# Editing a minibinder against a nuclear transport factor 2 family protein

A tryptophan in a short loop between two strands is the most distinctive residue of this site. Nearby lie another tryptophan-bearing loop and an N-terminal helix that mixes hydrophobic residues with arginines. The target is a nuclear transport factor 2 family protein from Actinomycetes, possibly a single domain of it, and the binder is a helical protein of 88 residues.

Target sequence: MYRMIVRRIVRSAFAALSRGELSMLDQMSVDVHHSFPSDGALGGERHTRADLAAWFHRLHRLLPGLQFQVHAIAVDGWPWDTTIGVEWTDTAVLLDGGPYTNNGAHILRMRWGKIISLHAYVHDVAVIDDALARVAATGVDEATAPPIVTAPTVVGAR

Starting binder sequence: MISLIFAALAFGVMGKELINKKKFKKALKRIKKYLSKEDVEKRVKALKNFDVNNPEFYDDDDDEITKEEFKEIAKISLEGWEKIKKEL

Folding the sequences together gives this model.
């Protein structure tokens, strides 16, 4: 029962991302910890929902129409302490008209339906950075912008 | 929208066990760490507007939940979130 509920949460979130929607942000904690494996504009770590929202908006600007295909979802734990593994392929037609695809995974941690961490891992980091270079070549300056990063929340506030 | 309903229903899976005073106090402390009053209010609203007949709730995968089971979990979940809301 609980694992089914969690799988539905995850599939709904990835479906919303594929539609260009950010409704999944409502399921993120205020201090959500996010990372994405890039040396460029999509890289680094966020430690606030506000910066994660800015990151998702950048994602949709740089990779419009990005689609996620979920292959597998592994769920461990209980409502107060849940770990989730998601395997996916993402695809797009980049702004230069050419194809983009990569394979990846997310590790998520969830507390009472709030995602408190979201860490992306990709099969080939060079594919992401090459995609950013291709987008930059079309004249989109944001593709070369520094990553959106935040300092970690002070530990004593946990 | 669908993610919020399912997040709200997750409480109902544990709702009967959280009625115990000791488990409720422990759960409330952890919920306060991660959820605002607004977050809880959204879950209450979503559960009050819950339509068990919405086909988006049913997956052709290995889901074995009946409409009656969904209704019961939603009822327990709403009761639990209402109690949490009173403490926030």
């Amino acid at each position: 029962m609980y694992r089914m509920i969690v799988r539905r949460i995850v599939r709904s979130a990835f479906a919303a991302l594929s539609r260009g929607e950010l409704s999944m942000l409502d399921q993120m904690s205020v201090d959500v910890h996010h990372s994405f494996p890039s040396d460029g504009a999509l890289g680094g770590e966020r430690h606030t929902r506000a910066d994660l929202a800015a990151w998702f908006h950048r994602l949709h600007r740089l990779l419009p129409g990005l689609q996620f295909q979920v292959h597998a979802i592994a769920v461990d734990g209980w409502p107060w302490d849940t770990t989730i593994g998601v395997e996916w392929t993402d695809t797009a037609v980049l702004l230069d008209g050419g194809p983009y695809t990569n394979n990846g995974a997310h590790i998520l941690r969830m507390r009472w339906g709030k995602i408190i961490s979201l860490h992306a891992y990709v099969h080939d980091v060079a594919v992401i950075d090459d995609a950013l270079a291709r987008v930059a070549a079309t004249g989109v300056d944001e593709a070369t912008a520094p990553p959106i990063v935040t300092a970690p929340t002070v530990v004593g506030a946990r | 929208m669908i993610s919020l309903i399912f997040a709200a229903l997750a409480f109902g899976v544990m709702g009967k066990e959280l009625i115990n005073k000791k488990k409720f106090k422990k759960a409330l402390k952890r919920i306060k760490k991660y959820l605002s009053k607004e977050d809880v209010e959204k879950r209450v609203k979503a559960l009050k507007n819950f339509d068990v007949n919405n086909p988006e709730f049913y997956d052709d995968d290995d889901d074995e939940i009946t409409k009656e089971e969904f209704k019961e979990i939603a009822k327990i979940s709403l009761e639990g979130w209402e109690k949490i809301k009173k403490e926030l």

All structures and binding outcomes here are computed predictions, with no measurements behind them. Each mutant is built from the best design so far and compared with it.

## Binder helices 1 and 2

With Gly12Ala in binder helix 1, predicted binding comes out about equal to that of the starting design. Neither residue keeps up a contact with the target. Alanine generally suits a helix better than glycine, but no benefit shows here, and the edit is set aside.

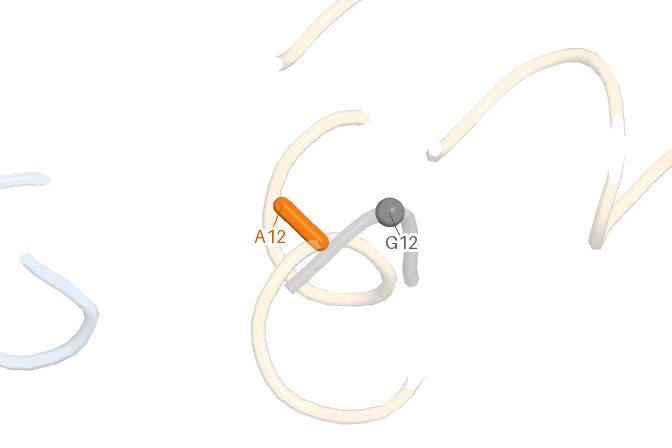
Gly12Ala, with no target residue near enough to draw; in the close-ups, old side chains are gray, new ones orange and target residues blue. In every panel, a dashed line is a polar contact in that particular model; the description keeps to bonds found in a majority of the models.

For the Arg30Asp mutant, predicted binding to the target improves greatly. The arginine in binder helix 2 lies against target Trp80, whereas the aspartate hydrogen-bonds to target Trp112. A short carboxylate is a good acceptor for an indole NH, which may explain the gain. This mutant becomes the best design so far.

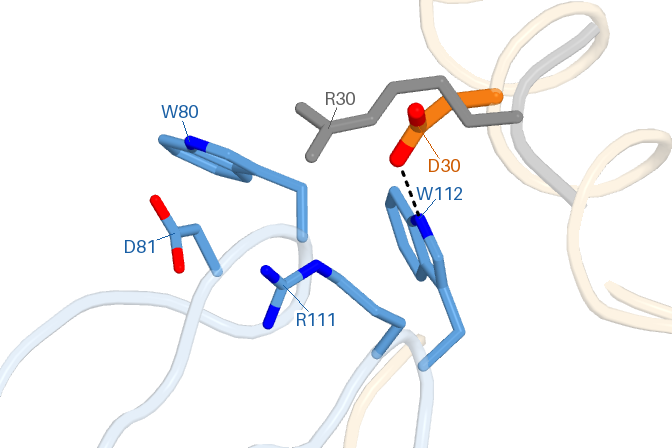
Arg30Asp beside target Trp80, Asp81, Arg111 and Trp112.

## Around target Arg8 and Trp112

If Glu56Leu is engineered into binder helix 4, the target is expected to find the binder about as tight a partner as before. The glutamate's backbone hydrogen bond to target Arg8 disappears, and the leucine makes no lasting contact. That bond seems dispensable, but the edit offers no advantage and Glu56 stays.

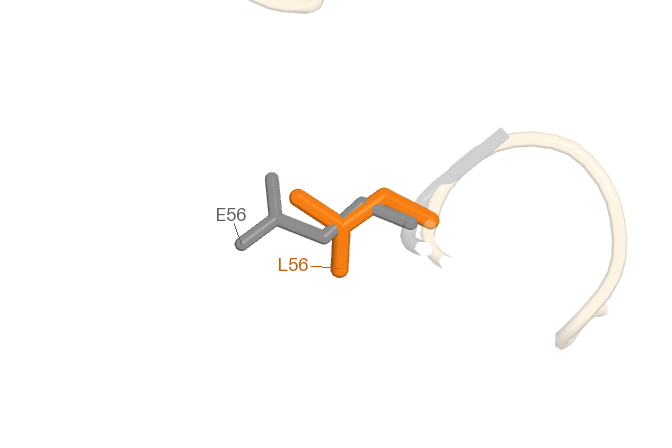
Glu56Leu, with no target residue close enough to be shown.

With Ile31Leu in binder helix 2, modelled binding comes out level with the best design so far. Both side chains rest against target Trp112, and binder Leu35 now touches it too. The ring appears to accept either branching pattern in a hydrophobe of this size. Ile31 is retained.

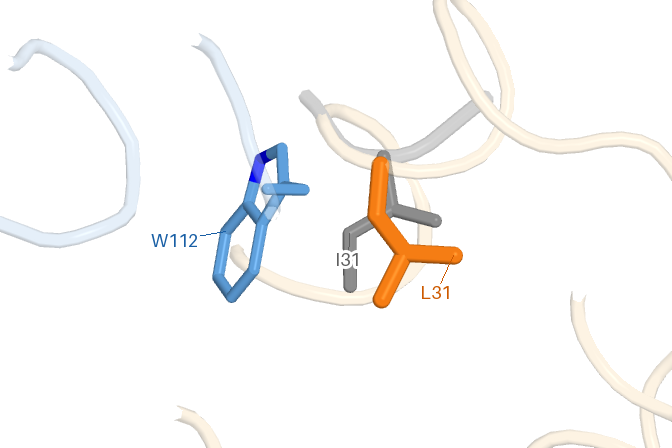
Ile31Leu next to target Trp112.

For the mutant combining Ile31Lys, Arg43Ala, Phe57Leu and Asp62Asn, predicted binding deteriorates sharply. It cannot be placed reliably on the target, so only the old contacts are known. Binder Ile31 leans on target Trp112, and Arg43 hydrogen-bonds to that tryptophan's backbone. The backbone of binder Phe57 bonds to target Arg8, while binder Asp62 forms a salt bridge with target Arg7. Putting a charge against the ring or removing polar partners could each be costly, but the effects cannot be separated. All four edits are dropped.

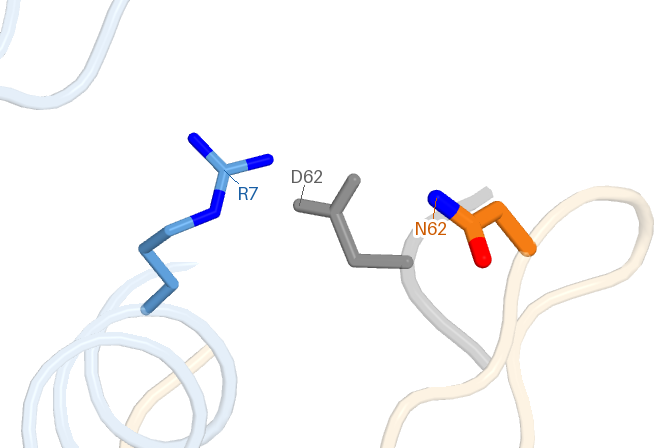
Asp62Asn near target Arg7, with the mutant superimposed on the earlier design's pose.

If Phe57Tyr is introduced into binder helix 4, the binder is predicted to remain an essentially unchanged partner. The backbone hydrogen bond to target Arg8 gives way to a glancing contact, and the added hydroxyl finds no evident partner on the target. Phe57 stays.

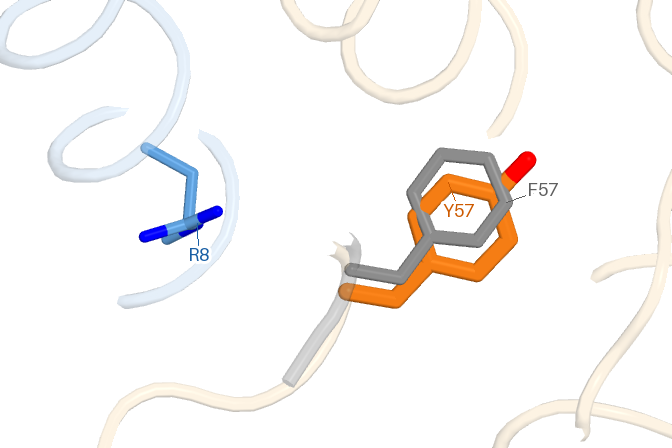
Phe57Tyr beside target Arg8.

With Ile2Tyr, Leu4Ile, Tyr58Gln and Ile65His together, computed binding comes out about the same as for the best design so far. In binder helix 1, Ile2 only grazes target Ser12, but the tyrosine spreads across Ile9, Ser12, Ala13, Ser23, Met24 and Gln27. Binder Ile4 also sits closer against target Gln27. Meanwhile, Gln58 loses a faint contact with target Arg8, and His65 in a binder loop keeps target Met1 but releases Met4. Gains and losses may cancel, and none of the edits is kept.

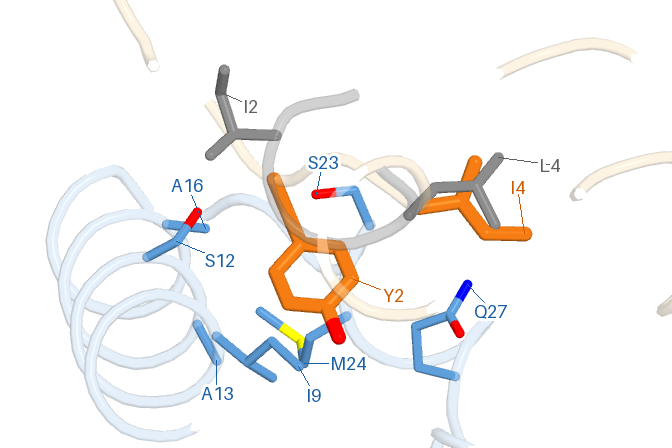
Ile2Tyr and Leu4Ile near target Ile9, Ser12, Ala13, Ser23, Met24 and Gln27, with the old binder overlaid on the new pose.

For the mutant carrying Asp30Glu, Ile31Tyr, Phe57Trp and Ile65Val, binding probably deteriorates a great deal. Binder Glu30 fails to reproduce the hydrogen bond to target Trp112. The other contacts survive: Tyr31 meets target Trp112, Trp57 keeps the backbone bond to target Arg8, and Val65 touches target Met1 and Met4. Binder Met14 and Ala27 leave Trp112 as Phe24 arrives, suggesting that the longer acid or the bulky tyrosine disturbs the fit around the ring. Neither is tested alone, and the set is discarded.

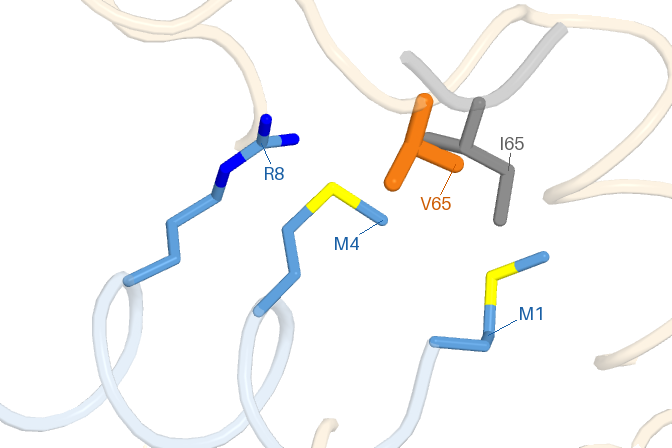
Ile65Val with target Met1, Met4 and Arg8.

## The start of binder helix 1

If Ser3Ile is built into the binder, the target is predicted to find it a tighter partner. The serine hydrogen-bonds to target Ser12 and touches Gln27. Isoleucine gives up the bond but nestles among target Ser12, Ala13, Met24 and Gln27, so covering this partly nonpolar patch is probably worth more. Elsewhere, binder Asp63 gains a salt bridge with target Arg7. This is now the best design so far.

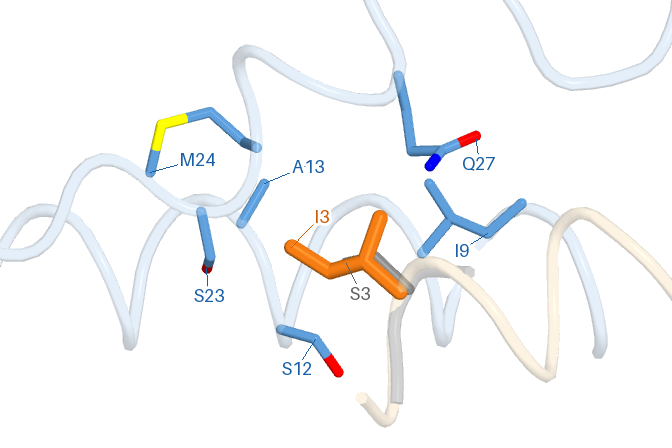
Ser3Ile among target Ile9, Ser12, Ala13, Ser23, Met24 and Gln27.

## Binder helices 2 to 4

With Ile31Ala, predicted binding comes out far weaker than for the best design so far. The alanine scarcely reaches target Trp112, and binder Leu18 loses the ring as well. Binder Phe11 and Leu35 pick up contact with it but evidently do not compensate. Since leucine is tolerated here, the likely cause is lost hydrophobic bulk. Ile31 remains.

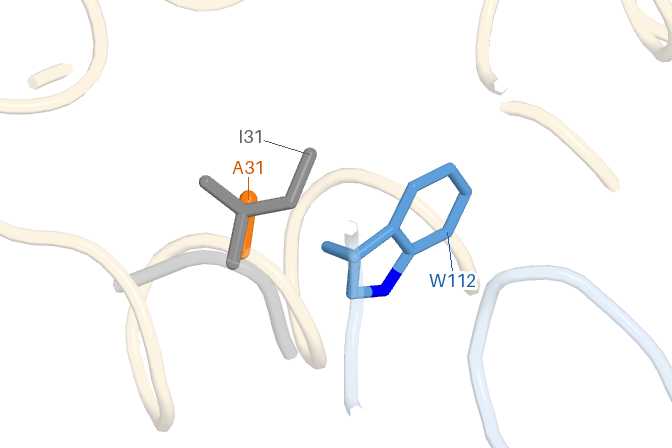
Ile31Ala facing target Trp112.

For the mutant with Tyr34Thr, Asp39Asn, Arg43Leu and Asp59Glu, modelled binding deteriorates severely. No trustworthy arrangement of the complex emerges. Before the edits, binder Tyr34 lies against target Arg111 and Ile116, Asp39 forms a salt bridge with target Lys114, and Arg43 hydrogen-bonds to target Gln27 and the Trp112 backbone. Binder Asp59 only brushes target Arg8. The mutant removes a ring, a charge pair and a hydrogen-bond donor at once, so no single edit can be blamed, and none is carried forward.

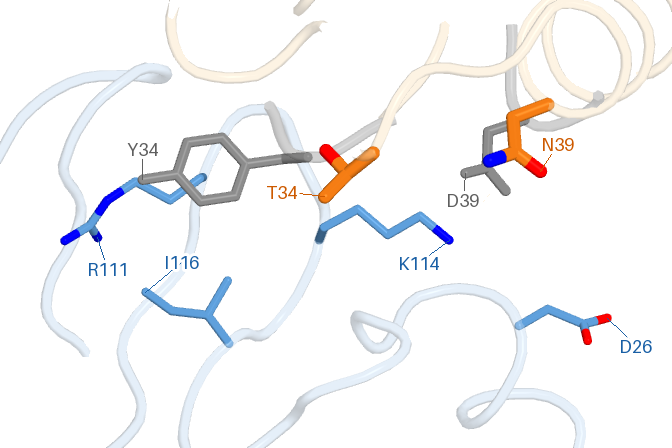
Tyr34Thr and Asp39Asn near target Asp26, Arg111, Lys114 and Ile116, with the mutant placed on the earlier design's pose.

If Tyr58Asn is made in binder helix 4, the target is expected to find the binder a looser partner. A marginal contact with target Arg8 vanishes, but glutamine also loses it in an earlier combined mutant with no net cost. The contacts do not explain this result. Tyr58 is kept.

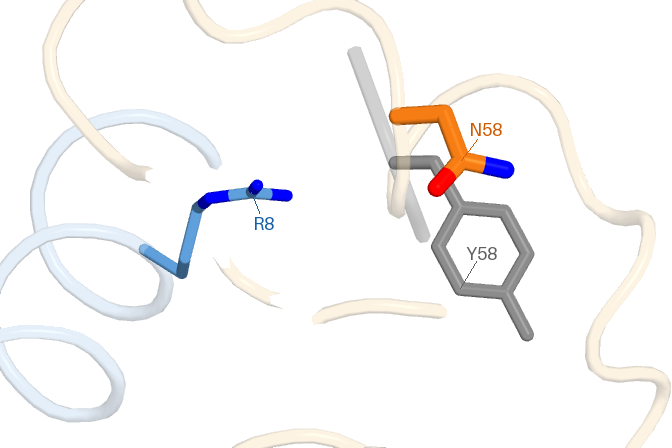
Tyr58Asn near target Arg8.

## The target's N-terminal helix and tryptophan loops

With Leu9Arg in binder helix 1, computed binding comes out much weaker than for the best design so far. The arginine still touches target Ile5, as the leucine does, but brings a positive charge close to target Arg8. Binder Ile3 also loses target Ser12 and Ala13, and binder Phe6 loses Ile5. Repulsion plausibly unsettles the helix, and the edit is rejected.

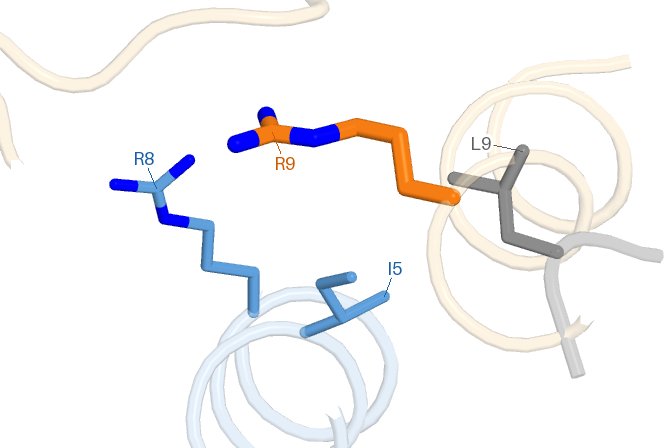
Leu9Arg beside target Ile5 and Arg8.

For the mutant joining Phe6Tyr, Ala10Leu, Arg43Tyr and Phe70Leu, binding probably improves. Binder Tyr6 keeps the phenylalanine's contacts with target Ile5, Arg8 and Ile9, and adds a hydrogen bond to Arg8. Where Ala10 touches target Pro79, the larger leucine reaches Tyr2, Ile5, Ile9 and Met110. Binder Tyr43 preserves the hydrogen bonds to target Gln27 and the Trp112 backbone, while position 70 stays off the target. Fuller hydrophobic packing and the new bond are plausible contributors, though no edit is isolated. All four enter the best design so far.

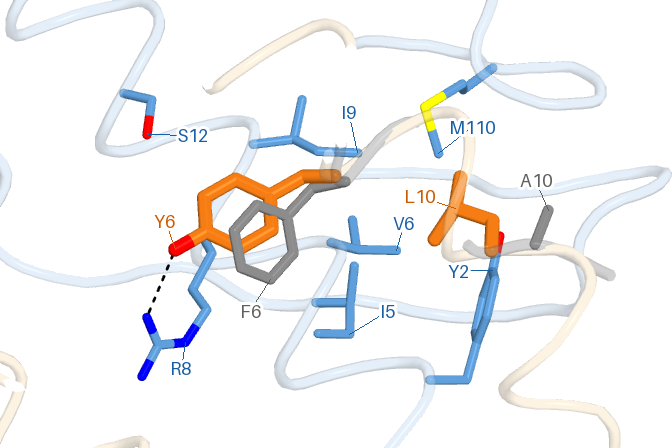
Phe6Tyr and Ala10Leu against target Tyr2, Ile5, Arg8, Ile9 and Met110.

If Asp30Gly is engineered into binder helix 2, the binder is predicted to become a looser partner. Glycine loses the hydrogen bond to target Trp112 and hardly contacts it, and may also make the helix less stable. This suggests that aspartate contributes something beyond removing the original arginine. Asp30 stays.

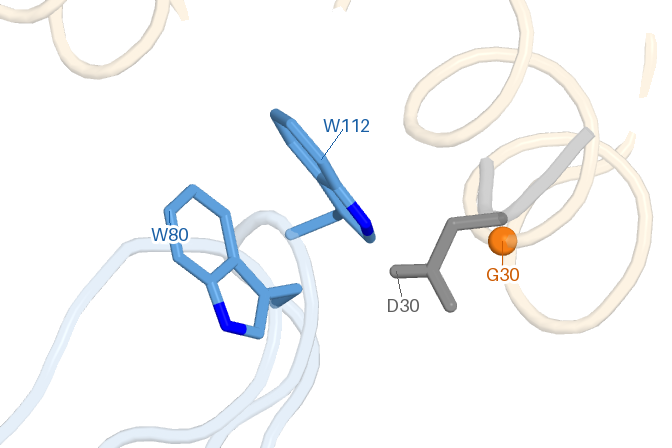
Asp30Gly near target Trp80 and Trp112.

## What this target wants

The best design overall carries Ser3Ile, Phe6Tyr, Ala10Leu, Arg30Asp, Arg43Tyr and Phe70Leu. Its interface is modelled with confidence, and it is predicted to bind far better than the starting design.

Final binder sequence: MIILIYAALLFGVMGKELINKKKFKKALKDIKKYLSKEDVEKYVKALKNFDVNNPEFYDDDDDEITKEELKEIAKISLEGWEKIKKEL

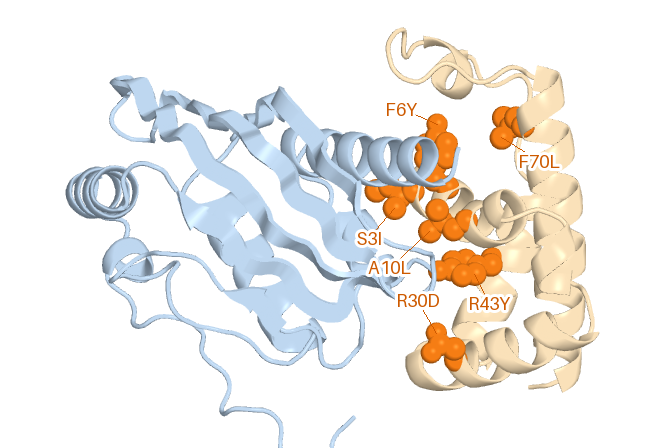
The final complex, with the target pale blue, the binder pale orange and side chains that differ from the start as orange spheres.

Around target Trp112, the predictions favor aspartate at binder position 30 to accept a hydrogen bond, and isoleucine or leucine at 31 to cover the ring. Along the target's N-terminal helix, they favor isoleucine at binder position 3 and leucine at 9. Tyr6 and Leu10 suit this surface too, though they are supported only as part of a group.

The favored designs also keep a hydrogen-bond donor, arginine or tyrosine, at binder position 43. In the final model, binder Asp39 pairs with target Lys114, and binder Asp60 and Asp63 meet the target's arginine patch; these roles are not tested singly.

The predictions argue against a positive charge beside target Arg8, alanine at binder position 31, arginine or glycine at 30, and asparagine at 58. The edits tried alone at binder positions 12, 56 and 57 make little predicted difference.